# Reading a nanobody interface through its side chains

The target is an antitoxin Xre/MbcA/ParS-like toxin-binding domain-containing protein from Terriglobia.

Target sequence: MATTPSNREFETIPPGRFITLSVRAGEVFANHQKALGWLQTPNPSLSGRTPLEATATEEGFQEADEVLTRIEFGVLG

Starting nanobody sequence, numbered consecutively rather than by an antibody scheme: QVQLVESGGGLVQPGRSLRLSCAASGYTLGILLMAWYRQAPGKQRELVASIWITGSTDYADSVKGRFTISRDNGKNTVYLQMNSLKPEDTAVYYCNVNQTDYWGQGTQVTVSS

The predicted pose of the binder on its target:
């Protein structure tokens, strides 16, 4: 029987760039392992950062989100 | 560092049930994919089930309909309800977070008459 020692981490999941991008990647790839693989792989379109690293700034998040949009609509990302 | 603590394993007869738990600690945000793997002696570790932060799940064919993965996002804890256990389910079960190379000690499940 596990009690909930730290519910605050998910009671109000922070609307963070990290979580937002990750949830959308899961939707776009329709395969969680592929989505996570993309999220953790250095990407030339992001100057060699991983998509997760890019979320450290709003600008990087927007760049990564655009890459994901290109992937969603069949444009090489 | 992330710490993964699996529990709930044991020796059970075929047809019975077990519920595994895994608590992830030292990792407070960004737990996106939680998964259960298993490894029987002499075999490669294989994915059993995974669950995304949204609750969306995926299962190995060998366990579909018998095993159910769930997670408590507030506790960073993933569960595996294993029903209708078979001898071929015998293995050490490991949880994993975000497909990293970090593994806990695992929990032994033995299904035998």
């Amino acid at each position: 029987m596990a009690t909930t020692p730290s519910n605050r981490e998910f009671e109000t999941i922070p609307p963070g760039r990290f979580i937002t991008l990750s949830v959308r990647a899961g939707e776009v790839f329709a395969n969680h392992q592929k989505a996570l693989g993309w999220l953790q792989t250095p990407n030339p379109s992001l100057s060699g950062r991983t998509p997760l690293e890019a979320t450290a700034t709003e600008e990087g998040f927007q760049e990564a989100d655009e890459v994901l949009t290109r992937i969603e609509f069949g444009v090489l990302g | 560092q992330v710490q993964l603590v699996e529990s709930g394993g044991g020796l059970v007869q075929p047809g019975r049930s077990l519920r595994l738990s895994c608590a992830a600690s030292g990792y407070t945000l960004g737990i996106l994919l939680m998964a259960w793997y298993r490894q029987a002696p002499g075999k490669q570790r294989e994915l059993v089930a995974s669950i995304w932060i949204t609750g969306s799940t995926d299962y190995a064919d060998s366990v579909k309909g018998r095993f159910t993965i769930s997670r408590d996002n507030g506790k960073n804890t993933v569960y595996l309800q294993m029903n209708s256990l078979k001898p071929e389910d015998t293995a050490v079960y490991y949880c994993n977070v975000n497909q990293t190379d970090y593994w806990g000690q695992g929990t032994q499940v033995t299904v035998s008459s």

All structures and effects described here are inferred from computer predictions, not measured.

## The three binding loops

Step 1 changes the binder's L29G in CDR1 and Q99T in CDR3. Neither old residue has known partners, because the starting design cannot be placed reliably on the target. The pair is predicted to be tolerated, but the variant's placement is just as uncertain. The starting design remains the reference, the best design so far, on which each step builds.

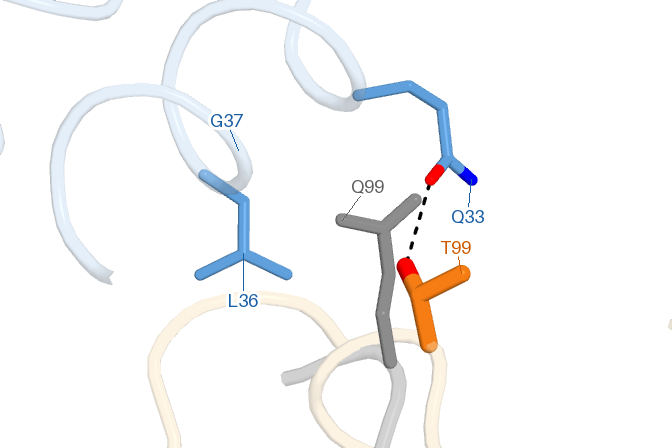
Q99T near target Q33, L36 and G37, with the old side chain gray, the new one orange and target residues blue. Dashes in these pictures mark polar contacts in a single prediction; the discussion ignores those that don't recur across predictions.

Step 2 pairs Q99T with T54G in CDR2, again with no established contacts for the old residues. Predicted affinity is much higher, and this becomes the reference. The binder now has a defined position: T99 rests against target Q33 and hydrogen-bonds to it, while G54 grazes target V23. Removing the side chain at 54 may let the loop approach, but neither change is tested alone.

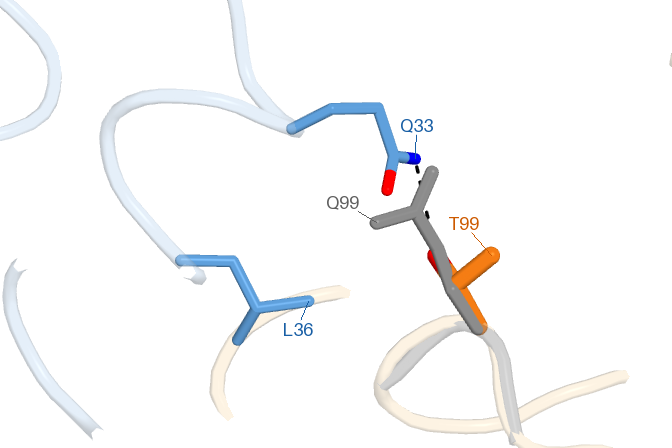
Q99T beside target Q33 and L36, with the two binders superposed.

## Around target H32

Step 3 makes S50R in CDR2, where the serine hydrogen-bonds to target H32. The variant is a far poorer predicted binder and has no dependable placement. Arginine is probably too long for this spot, and its positive charge may suit a histidine neighbour badly.

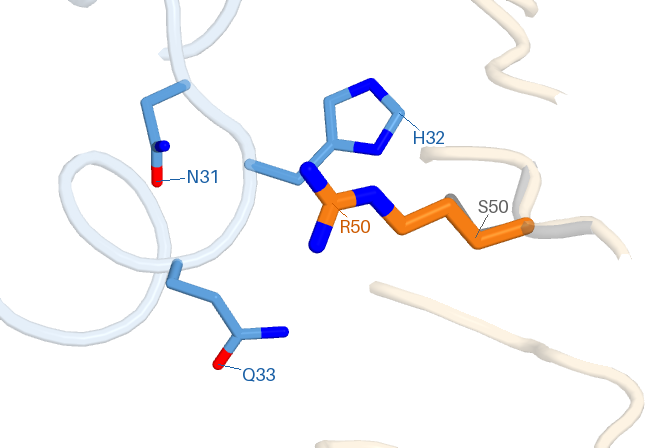
S50R in a superposition with target N31, H32 and Q33.

Step 4 combines L33S in CDR1 with S50H. Both old residues meet target H32, the leucine by packing and the serine by a hydrogen bond. The pair is predicted to be severely damaging, leaving the binding geometry unresolved. Lost nonpolar surface at 33, a crowding ring at 50, or both could be responsible.

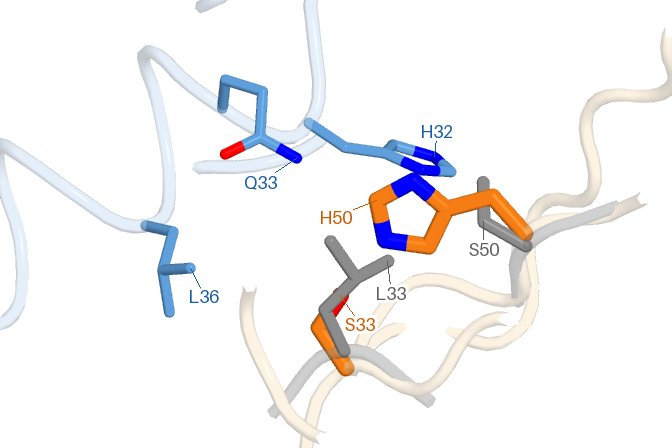
L33S and S50H in a superposition with target H32, Q33 and L36.

Step 5 makes G26D in CDR1 and S56T in CDR2. Binder G26 has no consistent partner, while S56 hydrogen-bonds to target H32. Predicted affinity is about the same, so the reference stays. Threonine retains a hydroxyl and the bond, D26 remains unengaged, and binder T28 leaves target R8 at no evident cost.

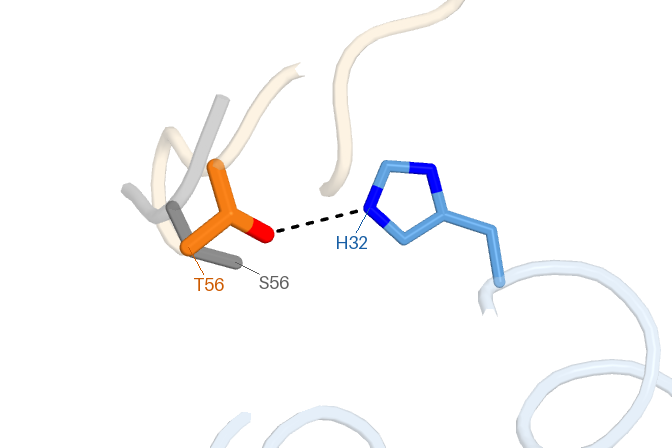
S56T beside target H32.

## The nonpolar patch and its borders

Step 6 makes G30S in CDR1 and G54F, replacing glycines that brush target F18 and V23, respectively. This is expected to be a much weaker binder, and no reliable complex emerges. Either position may lack room for a side chain, or need glycine's backbone flexibility.

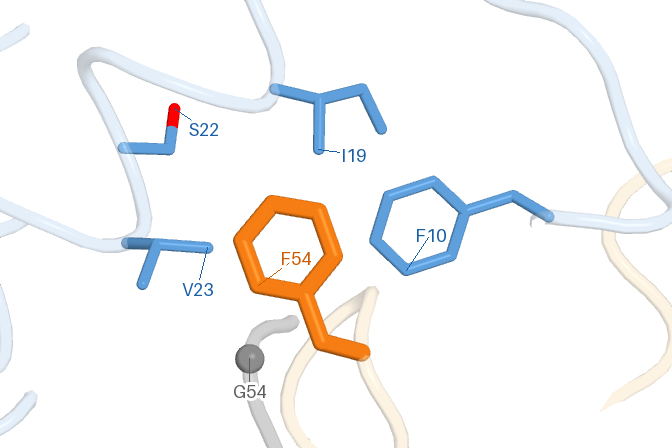
G54F near target F10, I19, S22 and V23.

Step 7 makes T99K, at the threonine that lies against and hydrogen-bonds to target Q33. The change is predicted to weaken binding greatly, and the binder's position becomes uncertain. Lysine can donate hydrogen bonds too, but its long, flexible chain probably cannot reproduce threonine's close fit.

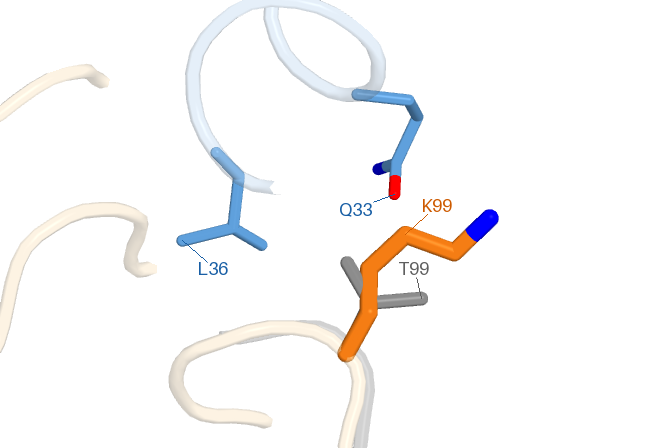
T99K in a superposition with target Q33 and L36.

Step 8 makes I53L in CDR2, where isoleucine sits against target F18 and S22. Predicted affinity is lower. Leucine contacts target I19 instead. Binder W52 gains packing with target S22 and S56 a backbone hydrogen bond to target H32, while T28 loses target R8. Since the two side chains are isomers, branching probably matters here, and added contacts need not mean a better fit.

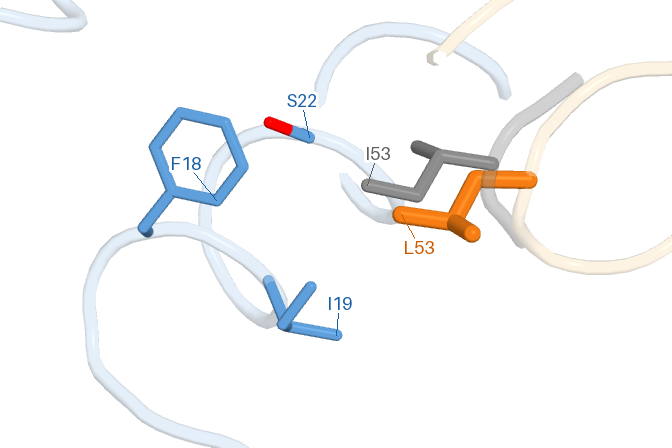
I53L beside target F18, I19 and S22.

Step 9 makes N98L in CDR3, where asparagine lies against target L36. The change is predicted to be highly damaging, with no settled placement. A leucine partner might seem ideal for L36, so the contacts do not explain this result. Asparagine may help shape the loop.

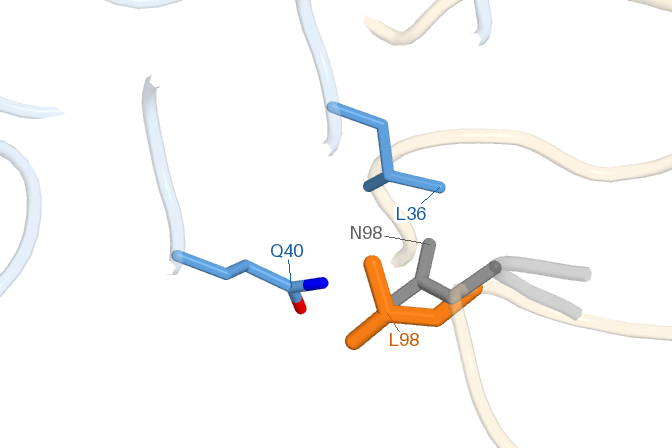
N98L in a superposition with target L36 and Q40.

Step 10 makes I53Y, again replacing the residue against target F18 and S22. The variant is a much poorer predicted binder and cannot be positioned with confidence. The ring is probably too bulky. Together with the leucine result, this suggests a site selective for both size and shape.

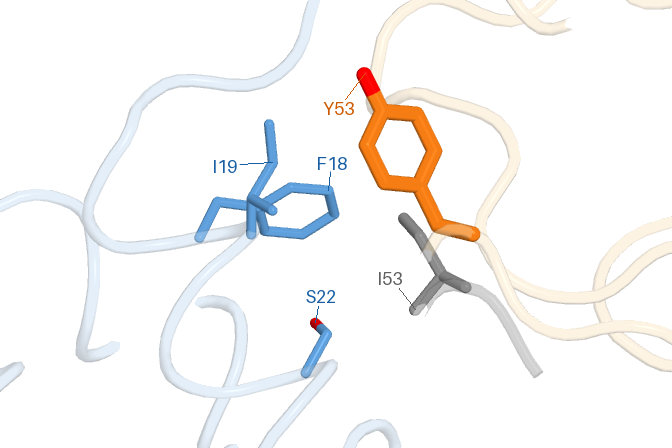
I53Y near target F18, I19 and S22.

## CDR1 and the central tryptophan

Step 11 makes Y27D and L33Y in CDR1. Binder Y27 has no regular partner, and L33 leans on target H32. The pair is predicted to weaken binding. D27 stays unengaged and Y33 still meets H32, but binder T99 loses both its interactions with target Q33, and T28 loses target R8. The larger ring may displace CDR3, though the aspartate could also contribute.

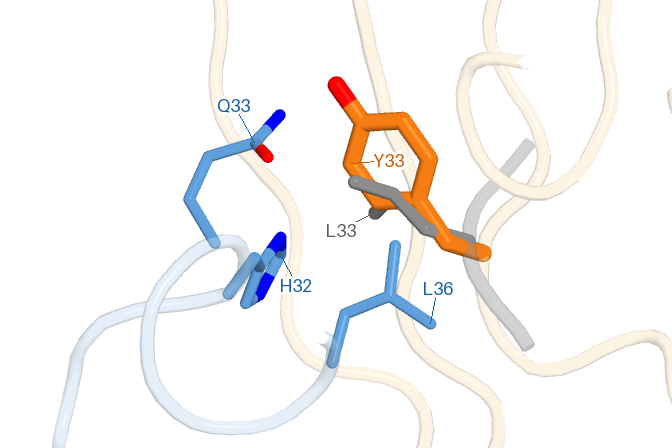
L33Y beside target H32, Q33 and L36.

Step 12 makes Y27V and L29G, replacing two binder residues without consistent target contacts. The pair is predicted to be advantageous and becomes the reference. V27 remains unengaged, G29 lightly touches target F18 and L52, and binder T28 again loses target R8. Smaller residues may let CDR1 settle more comfortably, but the gain cannot be assigned to either change.

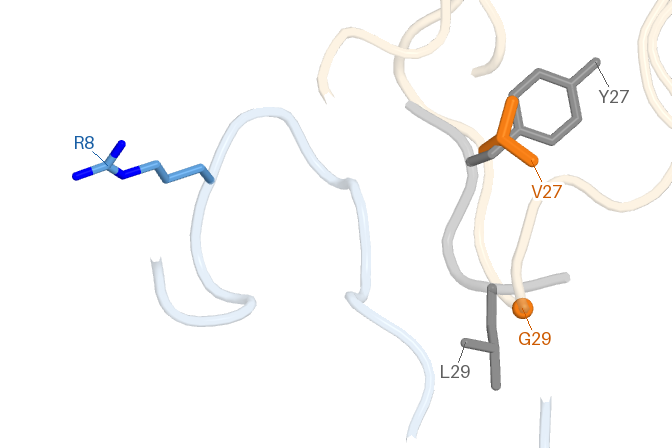
L29G and Y27V, shown with target R8.

Step 13 makes W52I in CDR2. This tryptophan hydrogen-bonds to the backbone of target S22 and nestles among target G26, H32, A35, L36 and L39. Predicted affinity is far lower. The binder adopts a different orientation, with I52 against target F18 and L52. Isoleucine has neither the broad ring nor its NH donor, so an anchor has probably been lost.

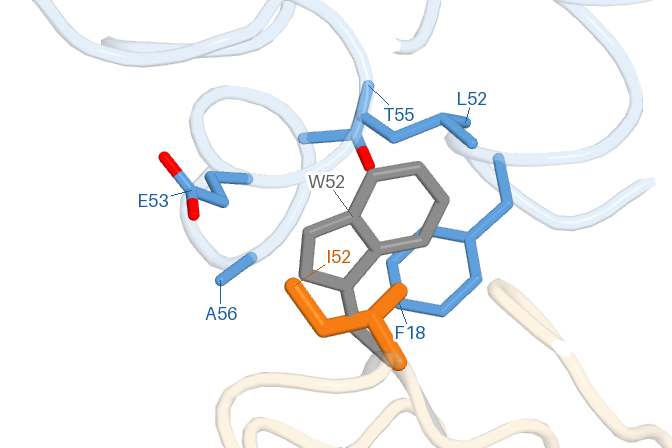
W52I near target F18, L52, E53, T55 and A56, with the two binders superposed.

Step 14 combines W52I with G29L, removing the same tryptophan contacts and replacing the glycine that grazes target F18 and L52. The variant is expected to be a far weaker binder. It too sits differently: L29 meets target L36 and makes a backbone hydrogen bond to target Q40, while I52 lies against target I13, P15 and F18. Restoring leucine evidently does not compensate for losing tryptophan.

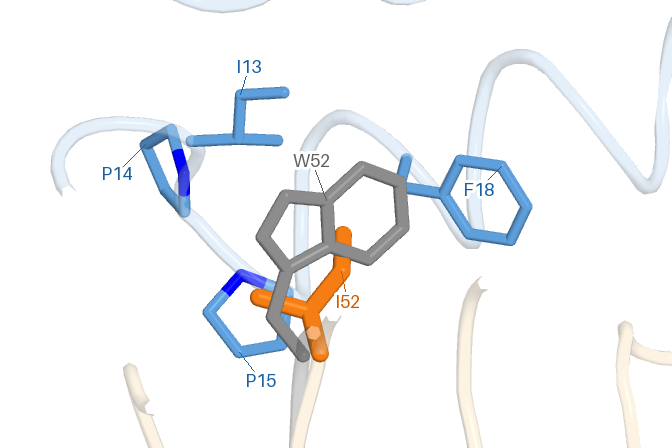
W52I near target I13, P14, P15 and F18, with the two binders superposed.

Step 15 makes L32H in CDR1, where the binder's leucine fits against target F18, L36 and L39. The change is predicted to weaken binding sharply, and the complex is no longer well defined. Burying a polar ring among these nonpolar side chains probably costs hydration without supplying replacement hydrogen bonds.

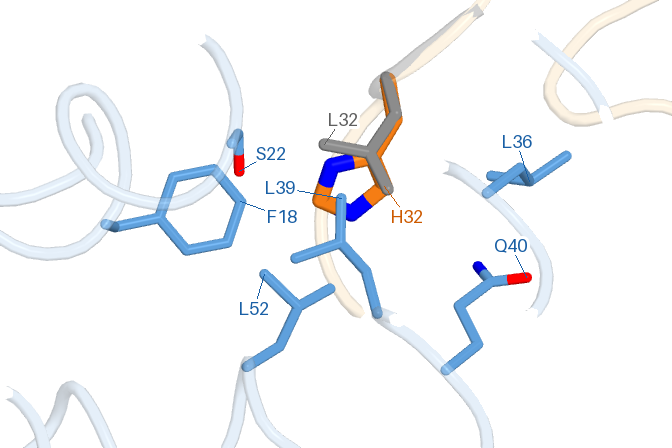
L32H in a superposition with target F18, S22, L36, L39, Q40 and L52.

## CDR2 beside target H32

Step 16 makes D58T in CDR2, where aspartate only skims target H32. The change is predicted to be tolerated, and the reference is unchanged. Threonine makes similarly light contact, suggesting that this peripheral charge contributes little.

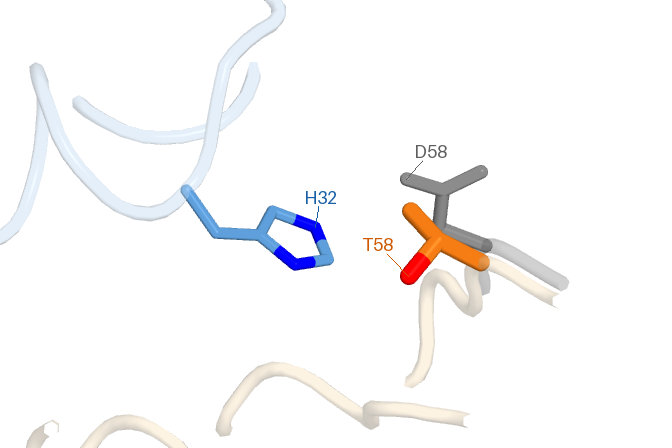
D58T beside target H32.

Step 17 makes S50E, replacing the serine that hydrogen-bonds to target H32. The variant is expected to be a stronger binder and becomes the reference. Glutamate keeps a hydrogen bond and adds packing against H32. Its carboxylate may complement the histidine, especially if the ring is protonated. That would also fit the earlier arginine result.

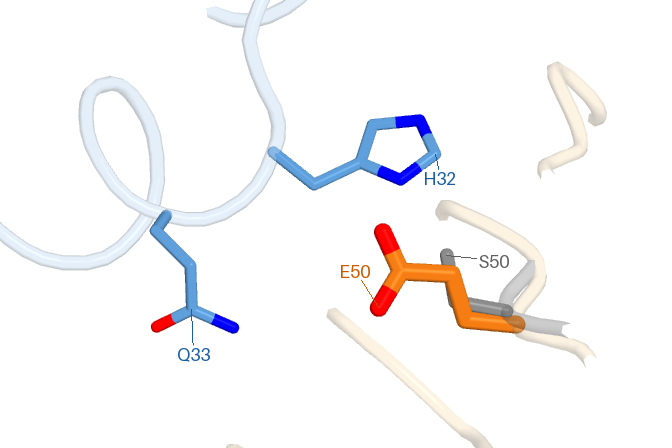
S50E beside target H32 and Q33.

Step 18 makes G30L and E50S. The glycine brushes target F18, while the glutamate both hydrogen-bonds to and rests against target H32. Predicted affinity is much lower. L30 packs against F18 and S50 retains only the hydrogen bond, while binder L32 loses target L39 and N98 loses target L36. The drop exceeds the gain from S50E, suggesting that leucine at 30 also disturbs the fit.

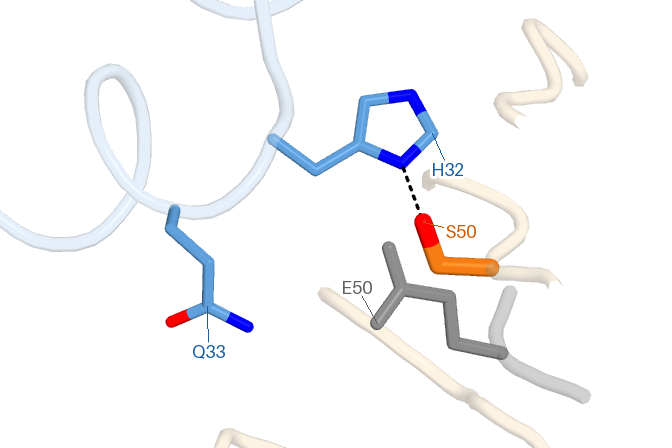
E50S beside target H32 and Q33.

## What the target wants from a binder

The best design comes from step 17 and carries Y27V, L29G, S50E, T54G and Q99T. It is a far better predicted binder than the start, with a confidently modelled interface.

Final sequence: QVQLVESGGGLVQPGRSLRLSCAASGVTGGILLMAWYRQAPGKQRELVAEIWIGGSTDYADSVKGRFTISRDNGKNTVYLQMNSLKPEDTAVYYCNVNTTDYWGQGTQVTVSS

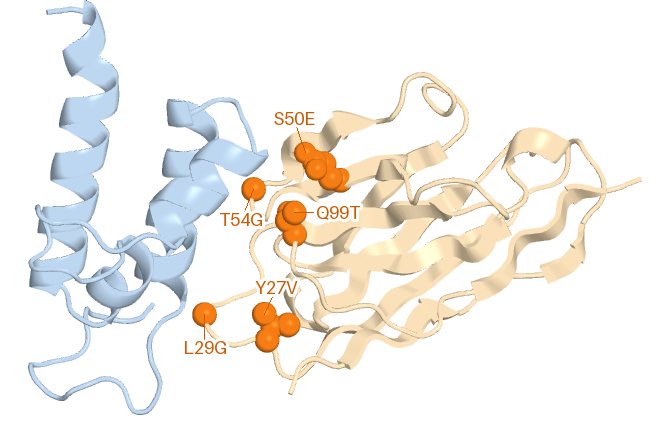
The final complex, with the target pale blue, the binder pale orange and side chains that differ from the start as orange spheres.

The predictions favor a closely fitted nonpolar core on the target's helices. Binder W52 supplies a broad ring and a hydrogen bond to the backbone of target S22. Binder L32 covers target F18, L36 and L39, and the β-branched I53 fits against target F18 and S22.

Around target H32, they favor glutamate at binder position 50, leucine at 33 and a small hydroxyl-bearing residue at 56. In CDR3, they favor asparagine at 98 against target L36 and threonine at 99 against target Q33. Small residues at binder positions 27, 29, 30 and 54 are also favored, though that evidence comes from paired changes. Binder positions 26 and 58 appear more permissive.

The predictions argue against replacing the binder's tryptophan with isoleucine, putting a polar ring at 32, placing long positive side chains at 50 or 99, or altering the shape at 53. Extra hydrophobic bulk is no general remedy, as the variants at 30, 54 and 98 suggest: each side chain has to fit without unsettling its neighbours.